Interviewer: The target is urease accessory protein UreF from a Gammaproteobacteria bacterium.

Target sequence: MTEEEQILTLLQHGDSFFPSGAVSFSWGLEMLNNDQVITSIKELDNFIENQLIERWGPFERVVLAHTYDHANNIENNIEHIISIDKLVECMTLATELREGSKRLGSALLTTYQQLNNPTADQYLKLSYEGKAPGHLPIAQALIWSSLGLSRNSVLMLSAYNFCVSVLSAALRLGIVGHIDCQNSLTTFRQLITEILTWPIPAIEEIHAFTPFADIASMRHEYSETRLFAN

Starting minibinder: NEFLELIEEGEKELKKAAKEGKSADEFFDIAKKILFELYKEGIEALEEIEEDDDDDFDDDYDDLYEFFKKLHKLQKFFVKILMKAMKN

Predicted structure:
């Protein structure tokens, strides 16, 4: 894949025109805003930084890298990829985050199944049969690898899409304006590129510790249940 | 202290399951149940603290934070055992 084709592919998957389904998720931000913990661009930037350093870097980035490295020989590695997917299930303790990851993973796989991608068709079938959870980082690594993106590009795109997802939610919640979002994306380029230099540990060493964000996501679920009372 | 007992019970059950020679899928299901139930107990404890409006608020949050730290360590232990079980 030429450099130009790589860039065009990244632009396609980083663009709001792509039907990701991410608009439905706040990743704990709605409850944190309701509790007046995050009400400003400064607090939002601190939240995003914490998520990148304490969750994406040591957990999702590592999952993406290992899945990517096995994706080029998927027929011989499918059971290992499913094993990584199951680890993601157990690593994601907050129900709303776990179900959100699987919903977004399914949306990506479904989109590419409809675009006649055989990797998407294969893995979506395994997910429907209950053999694979279908978490977002697994789906991203499988699909983006099948398109010919480099490992580094897959990792960058994942981090970028996370930042956009959180900033988009913050905009909808009225925490920030659209110029604030652009400033934040520019600021996080350096942090993302720094995290990309971190070693990739063994898959057994994945970890994430973001208890306040996870708690907020769970409380959002219970709040909606009380509103629907019956 | 009640929080330590919950973690200790979960750890004991995980170790028992690991020793019983269960399949990787069986161990996965058991470990999921234990970890998700412990996390749910922590969330329920948080809700009780916030509803109580007690002056001991900071001490209760410190205990809850320690609970989640211990749950995090147990999760890391589980990840290593599960990967070992799935490789066999």

Designer: All structures and binding outcomes here are computed predictions, with no experiments behind them.

Interviewer: The first step is p.Leu46Ile in the binder's second helix, where leucine rests against target Ile215. Does the variant gain or lose predicted affinity?

Designer: It loses predicted affinity, so the starting design remains the incumbent, the best so far. Isoleucine still meets target Ile215, so the contacts leave the loss unexplained, though branching near the backbone may suit this helix less well.

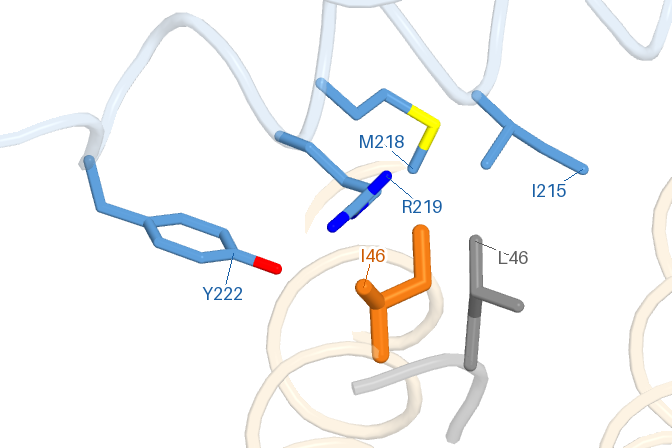
The p.Leu46Ile site, with the old side chain gray, the new one orange, and target Ile215, Met218, Arg219 and Tyr222 blue. Here and below, any dashes link polar atoms that lie close in one sampled model; the text follows the consensus of the predictions, so the two can differ.

Interviewer: Binder Glu47, next along the helix, only grazes target Tyr222. Would p.Glu47Gln be worth keeping?

Designer: Not especially; modelled binding barely changes, and the incumbent stays. The neutral glutamine settles against target Tyr222, but gains and losses elsewhere may cancel out.

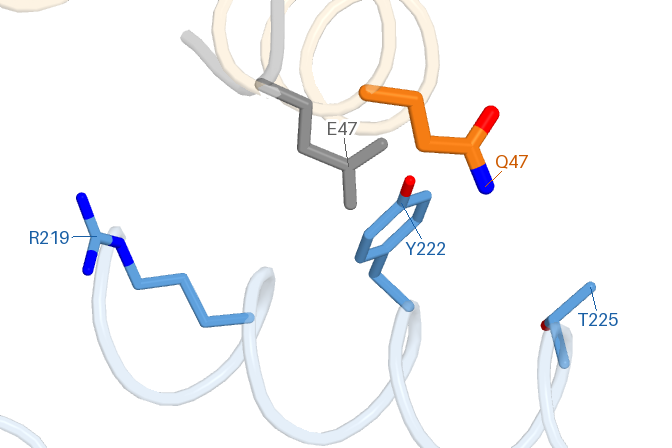
The p.Glu47Gln substitution beside target Arg219, Tyr222 and Thr225.

Interviewer: In the same helix, binder Phe28 lies against target Lys86, Glu89 and Cys90. Does p.Phe28Tyr tend to improve or spoil binding?

Designer: It is predicted to improve it, and this variant becomes the incumbent. Tyrosine keeps target Lys86 and Cys90 but leaves Glu89, while binder Leu46 and Phe68 pick up target Met218. A ring with a polar tip may suit these charged surroundings, although the distant repacking could also contribute.

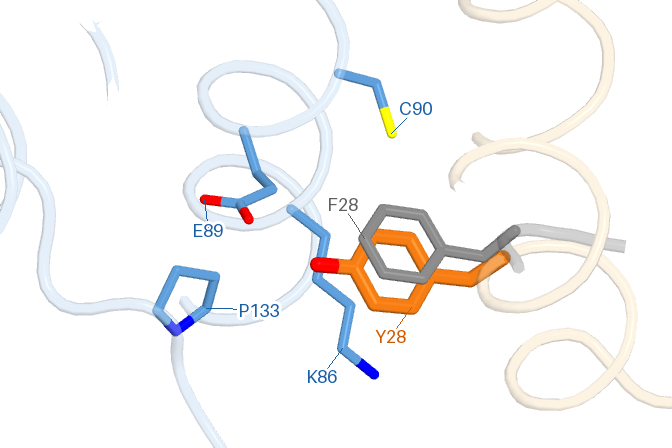
The p.Phe28Tyr substitution with target Lys86, Glu89, Cys90 and Pro133.

Interviewer: In this incumbent, binder Glu47 leans on target Tyr222. Tell me whether p.Glu47Met gains or loses affinity.

Designer: Neither; computed affinity is about the same, so glutamate stays. Methionine touches both target Arg219 and Tyr222. Like glutamine, it suggests that the negative charge here is dispensable.

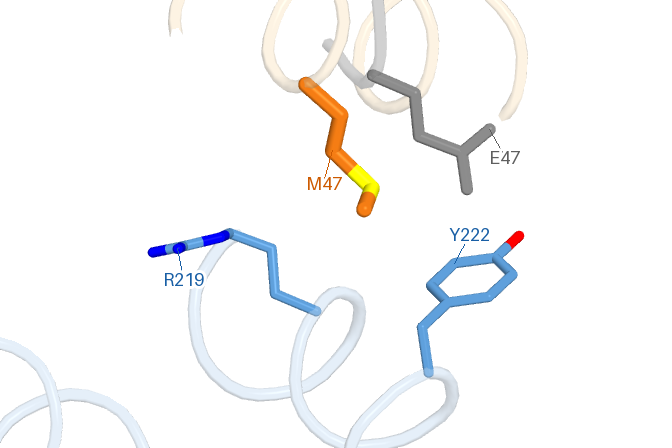
The p.Glu47Met substitution beside target Arg219 and Tyr222.

Interviewer: A turn earlier, binder Ile43 contacts target Met218 and Tyr222. Would p.Ile43Val be worth adopting?

Designer: Not especially; predicted binding hardly moves, and isoleucine is retained. Valine reaches the same residues, so the extra carbon seems to add little.

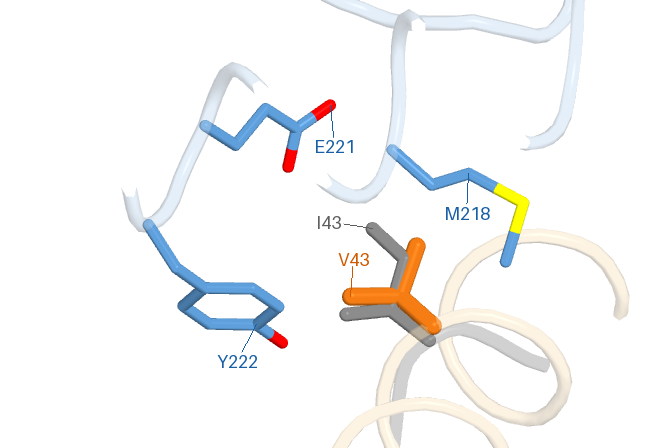
The p.Ile43Val substitution with target Met218, Glu221 and Tyr222.

Interviewer: On the binder's third helix, Tyr65 sits against target Phe209 and Pro211. Could you tell me whether p.Tyr65Ile improves or spoils binding?

Designer: It seems to do neither in the model, and the incumbent stands. Isoleucine only brushes target Pro211 and Ile215, while binder Tyr61 finds target Phe212, perhaps compensating for the missing ring.

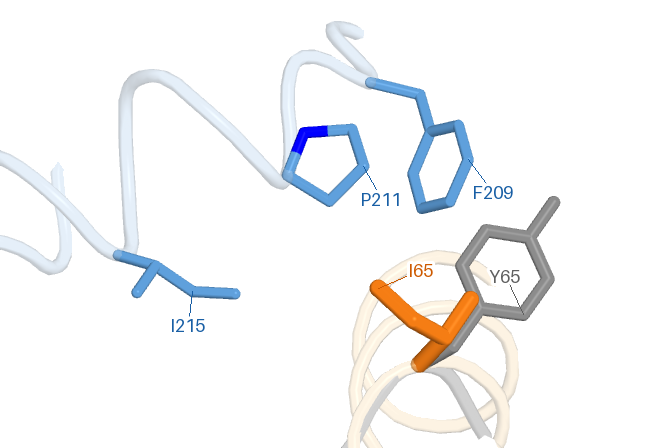
The p.Tyr65Ile substitution near target Phe209, Pro211 and Ile215.

Interviewer: Further along, binder His72 lies against the target loop of His207, Ala208 and Phe209, hydrogen bonding to the Ala208 backbone. Does p.His72Phe gain or lose affinity?

Designer: It loses affinity in the prediction and is set aside. Phenylalanine touches the same loop residues, but its ring cannot make that hydrogen bond, which is probably part of the cost.

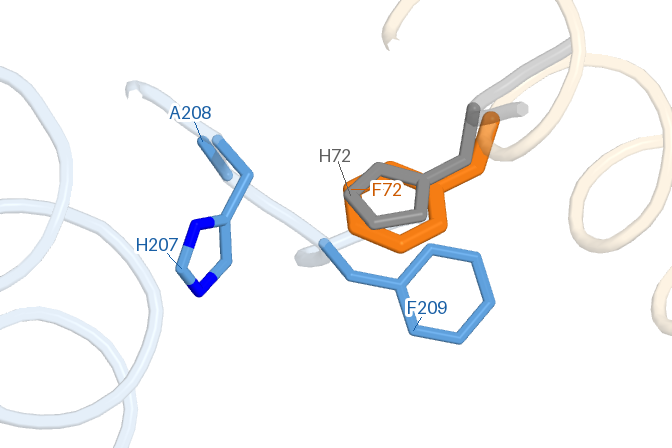
The p.His72Phe substitution with target His207, Ala208 and Phe209.

Interviewer: Binder Val79, also in the third helix, nestles among target Leu87, Met91, Glu204 and Ile206. Would p.Val79Leu be worth keeping?

Designer: Not especially; expected binding is much the same, so valine stays. Of those partners, leucine keeps only Met91 and Ile206. Other contacts shift, with binder Ile43 and Leu46 reaching target Ile215, so the interface appears to absorb the larger side chain without benefit.

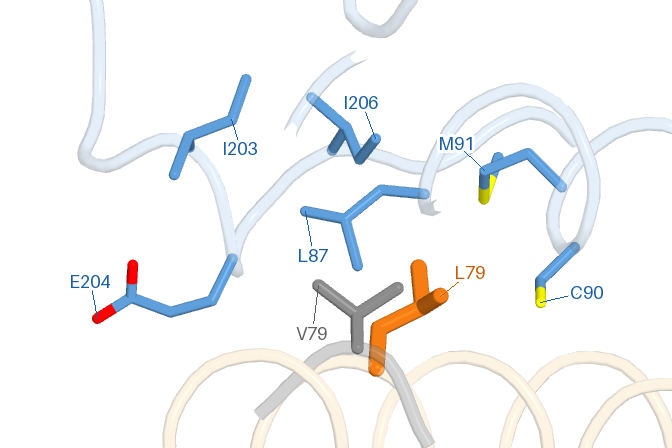
The p.Val79Leu substitution among target Leu87, Cys90, Met91, Ile203, Glu204 and Ile206.

Interviewer: Near that helix's end, binder Met86 touches target Ser83. Does p.Met86Val tend to improve or spoil binding?

Designer: It improves predicted binding greatly, giving a new incumbent with both Tyr28 and Val86. Valine still touches target Ser83. Far away, binder Leu46 gains target Ile215 and Tyr222, and binder Glu50 hydrogen bonds to that tyrosine, while binder Gln75 leaves target Leu93. The shorter side chain may let the helices seat better; the local contact alone does not explain the gain.

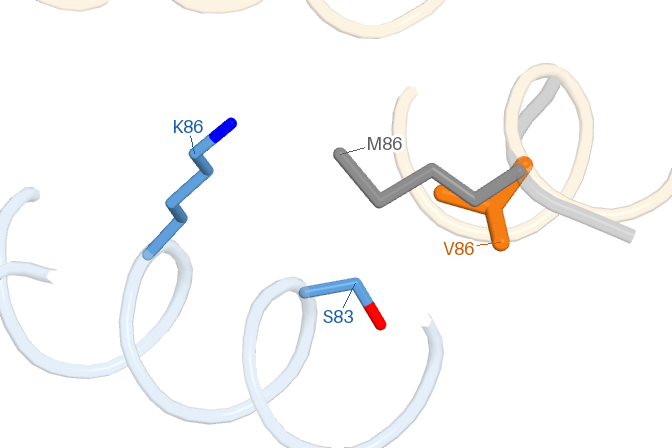
The p.Met86Val substitution beside target Ser83 and Lys86.

Interviewer: One turn back, binder Leu82 rests on target Leu87. Tell me whether p.Leu82Phe gains or loses affinity.

Designer: Neither; modelled affinity is essentially unchanged, and the incumbent holds. The ring spans target Ser83, Lys86 and Leu87, but binder Leu46 loses its contact with target Tyr222 and binder Glu50 its hydrogen bond there, possibly offsetting the broader packing.

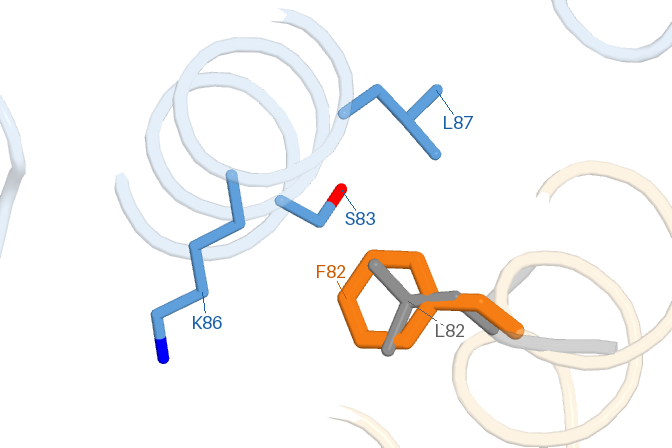
The p.Leu82Phe substitution with target Ser83, Lys86 and Leu87.

Interviewer: And if that leucine on target Leu87 were shortened by p.Leu82Val, would that be worth keeping?

Designer: No, predicted binding declines sharply. Valine makes no stable contact with the target. Since leucine and phenylalanine both serve, this position seems to need enough hydrophobic reach to meet target Leu87.

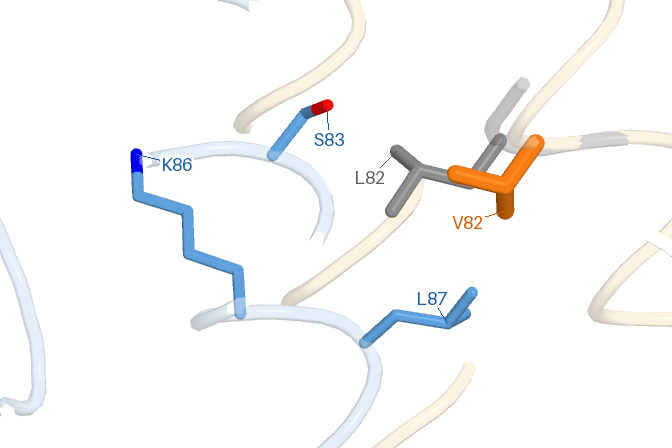
The p.Leu82Val substitution with target Ser83, Lys86 and Leu87.

Interviewer: Binder His72 still lies along target His207, Ala208 and Phe209 with its backbone hydrogen bond. Does p.His72Trp improve or spoil binding?

Designer: It spoils computed binding badly, so histidine stays. Tryptophan keeps the hydrogen bond but no longer packs against target Ala208, and binder Leu46 and Phe68 lose target Ile215. Taken with phenylalanine, this suggests the loop favors a ring that is both compact and able to hydrogen bond.

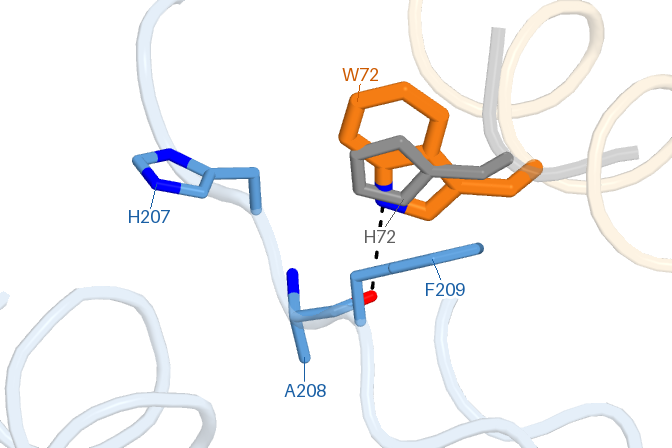
The p.His72Trp substitution beside target His207, Ala208 and Phe209.

Interviewer: In the second helix, binder Leu35 contacts target Cys90. Does p.Leu35Gln gain or lose affinity?

Designer: It loses a great deal of predicted affinity and is dropped. Glutamine touches target Cys90 and Leu93 and even hydrogen bonds to the Cys90 backbone, but binder Lys32 loses that cysteine. Stripping water from an amide in this greasy patch may cost more than the bond repays.

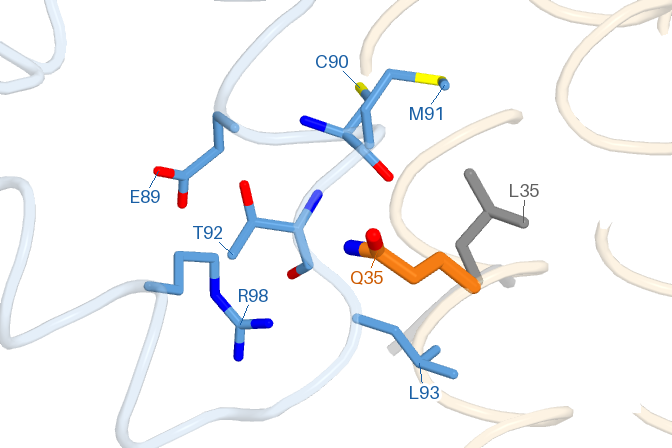
The p.Leu35Gln substitution among target Glu89, Cys90, Met91, Thr92, Leu93 and Arg98.

Interviewer: Binder Tyr28 covers target Lys86 and Cys90. Would p.Tyr28Lys be worth adopting?

Designer: No, expected binding falls steeply. The model cannot place this variant reliably, so there are no new contacts to interpret. Losing the ring and bringing a positive charge near target Lys86 are plausible causes, but remain guesses.

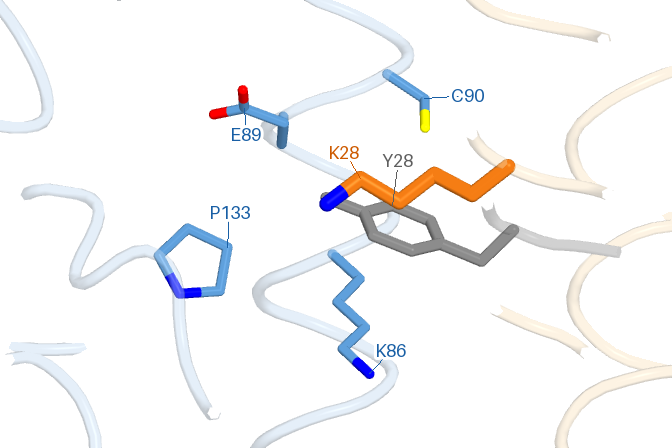
The p.Tyr28Lys substitution with target Lys86, Glu89, Cys90 and Pro133.

Interviewer: Binder Tyr39, midway along the second helix, meets target Leu93, Ala94 and Met218 and hydrogen bonds to Glu221. Does p.Tyr39Leu tend to improve or spoil binding?

Designer: It is predicted to spoil it severely, and tyrosine stays. Leucine keeps target Leu93 and Met218 but loses Ala94 and the bond to Glu221. Hydrophobicity alone apparently cannot replace a long ring with a hydroxyl at its tip.

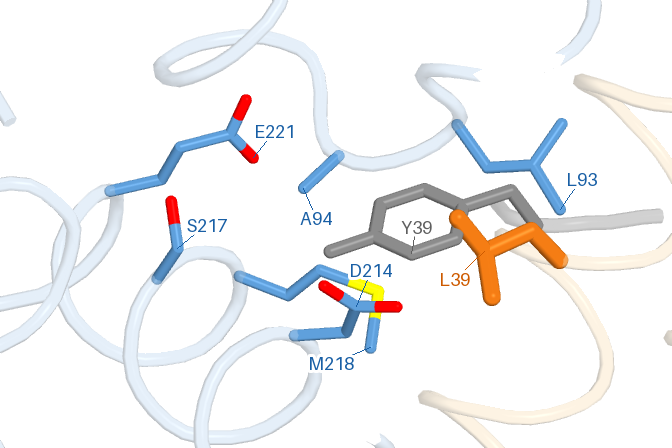
The p.Tyr39Leu substitution among target Leu93, Ala94, Asp214, Ser217, Met218 and Glu221.

Interviewer: With p.Tyr39Gly, that side chain bridging target Leu93 and Glu221 disappears altogether. Is affinity gained or lost?

Designer: Predicted affinity is lost, though less than with leucine, and the incumbent stays. Glycine scarcely reaches target Met218, and binder Phe36 loses target Leu93. The missing tyrosine contacts probably hurt both variants, but do not explain why glycine costs less.

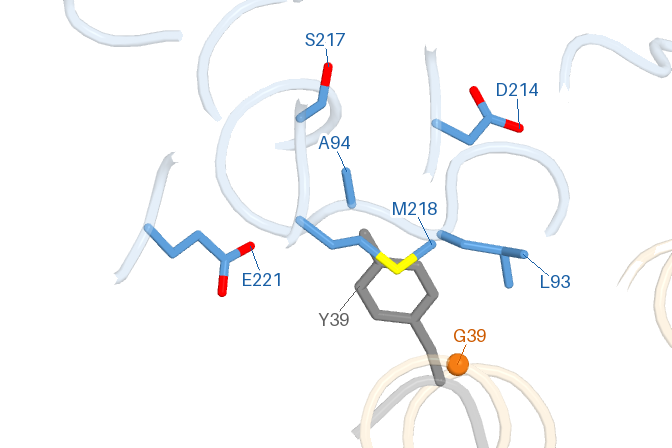
The p.Tyr39Gly substitution among target Leu93, Ala94, Asp214, Ser217, Met218 and Glu221.

Interviewer: In the third helix, binder Met83 lies against target Leu87, Ile203 and Glu204. Would p.Met83Arg be worth keeping?

Designer: No, modelled binding declines heavily. Arginine keeps target Ile203 and forms a salt bridge with Glu204, but gives up Leu87, and binder Lys87 loses its own bridge to that glutamate. It seems to trade one ion pair for another while sacrificing hydrophobic packing.

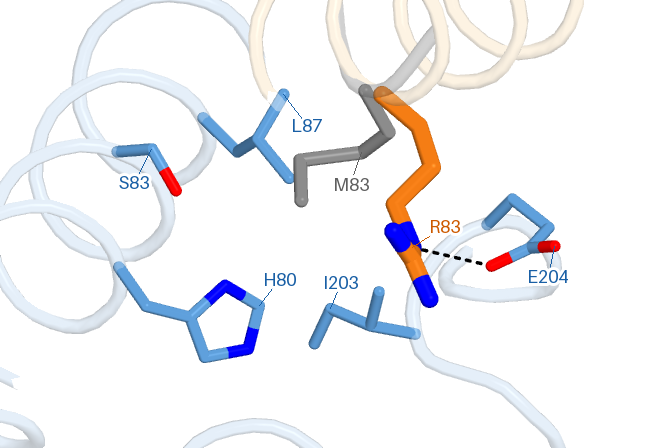
The p.Met83Arg substitution with target His80, Ser83, Leu87, Ile203 and Glu204.

Interviewer: Which design comes out best overall?

Designer: The incumbent carrying p.Phe28Tyr and p.Met86Val. It is predicted to bind far better than the start, with a confidently modelled interface.

Final sequence: NEFLELIEEGEKELKKAAKEGKSADEFYDIAKKILFELYKEGIEALEEIEEDDDDDFDDDYDDLYEFFKKLHKLQKFFVKILMKAVKN

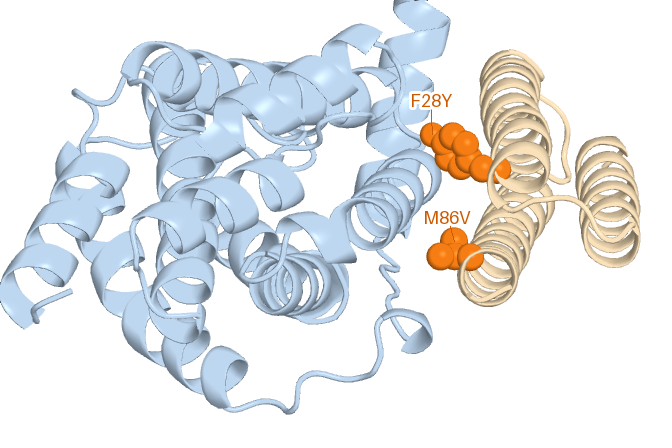
The final complex, with the target pale blue, the binder pale orange, and the substituted Tyr28 and Val86 side chains as orange spheres.

Interviewer: What does this target want from a binder?

Designer: The predictions favor two helices covering the hydrophobic surface around target Leu87, Cys90, Leu93, Ile215 and Met218. On the binder's second helix, they favor tyrosine at 28 beside target Lys86, leucine at 35 and 46, and tyrosine at 39 reaching target Glu221. On the third, they favor histidine at 72 bonding to the loop backbone, leucine or phenylalanine at 82 and methionine at 83 against target Leu87, and compact valine at 86. Binder positions 43, 47, 65 and 79 tolerate the substitutions tried, without clear gain.

They disfavor removing the binder's rings at 28 or 39, shortening 82, placing isoleucine at 46 or enlarging the ring at 72. They also disfavor exchanging hydrophobic side chains at 35 or 83 for the polar ones tried, even when a new hydrogen bond or salt bridge appears.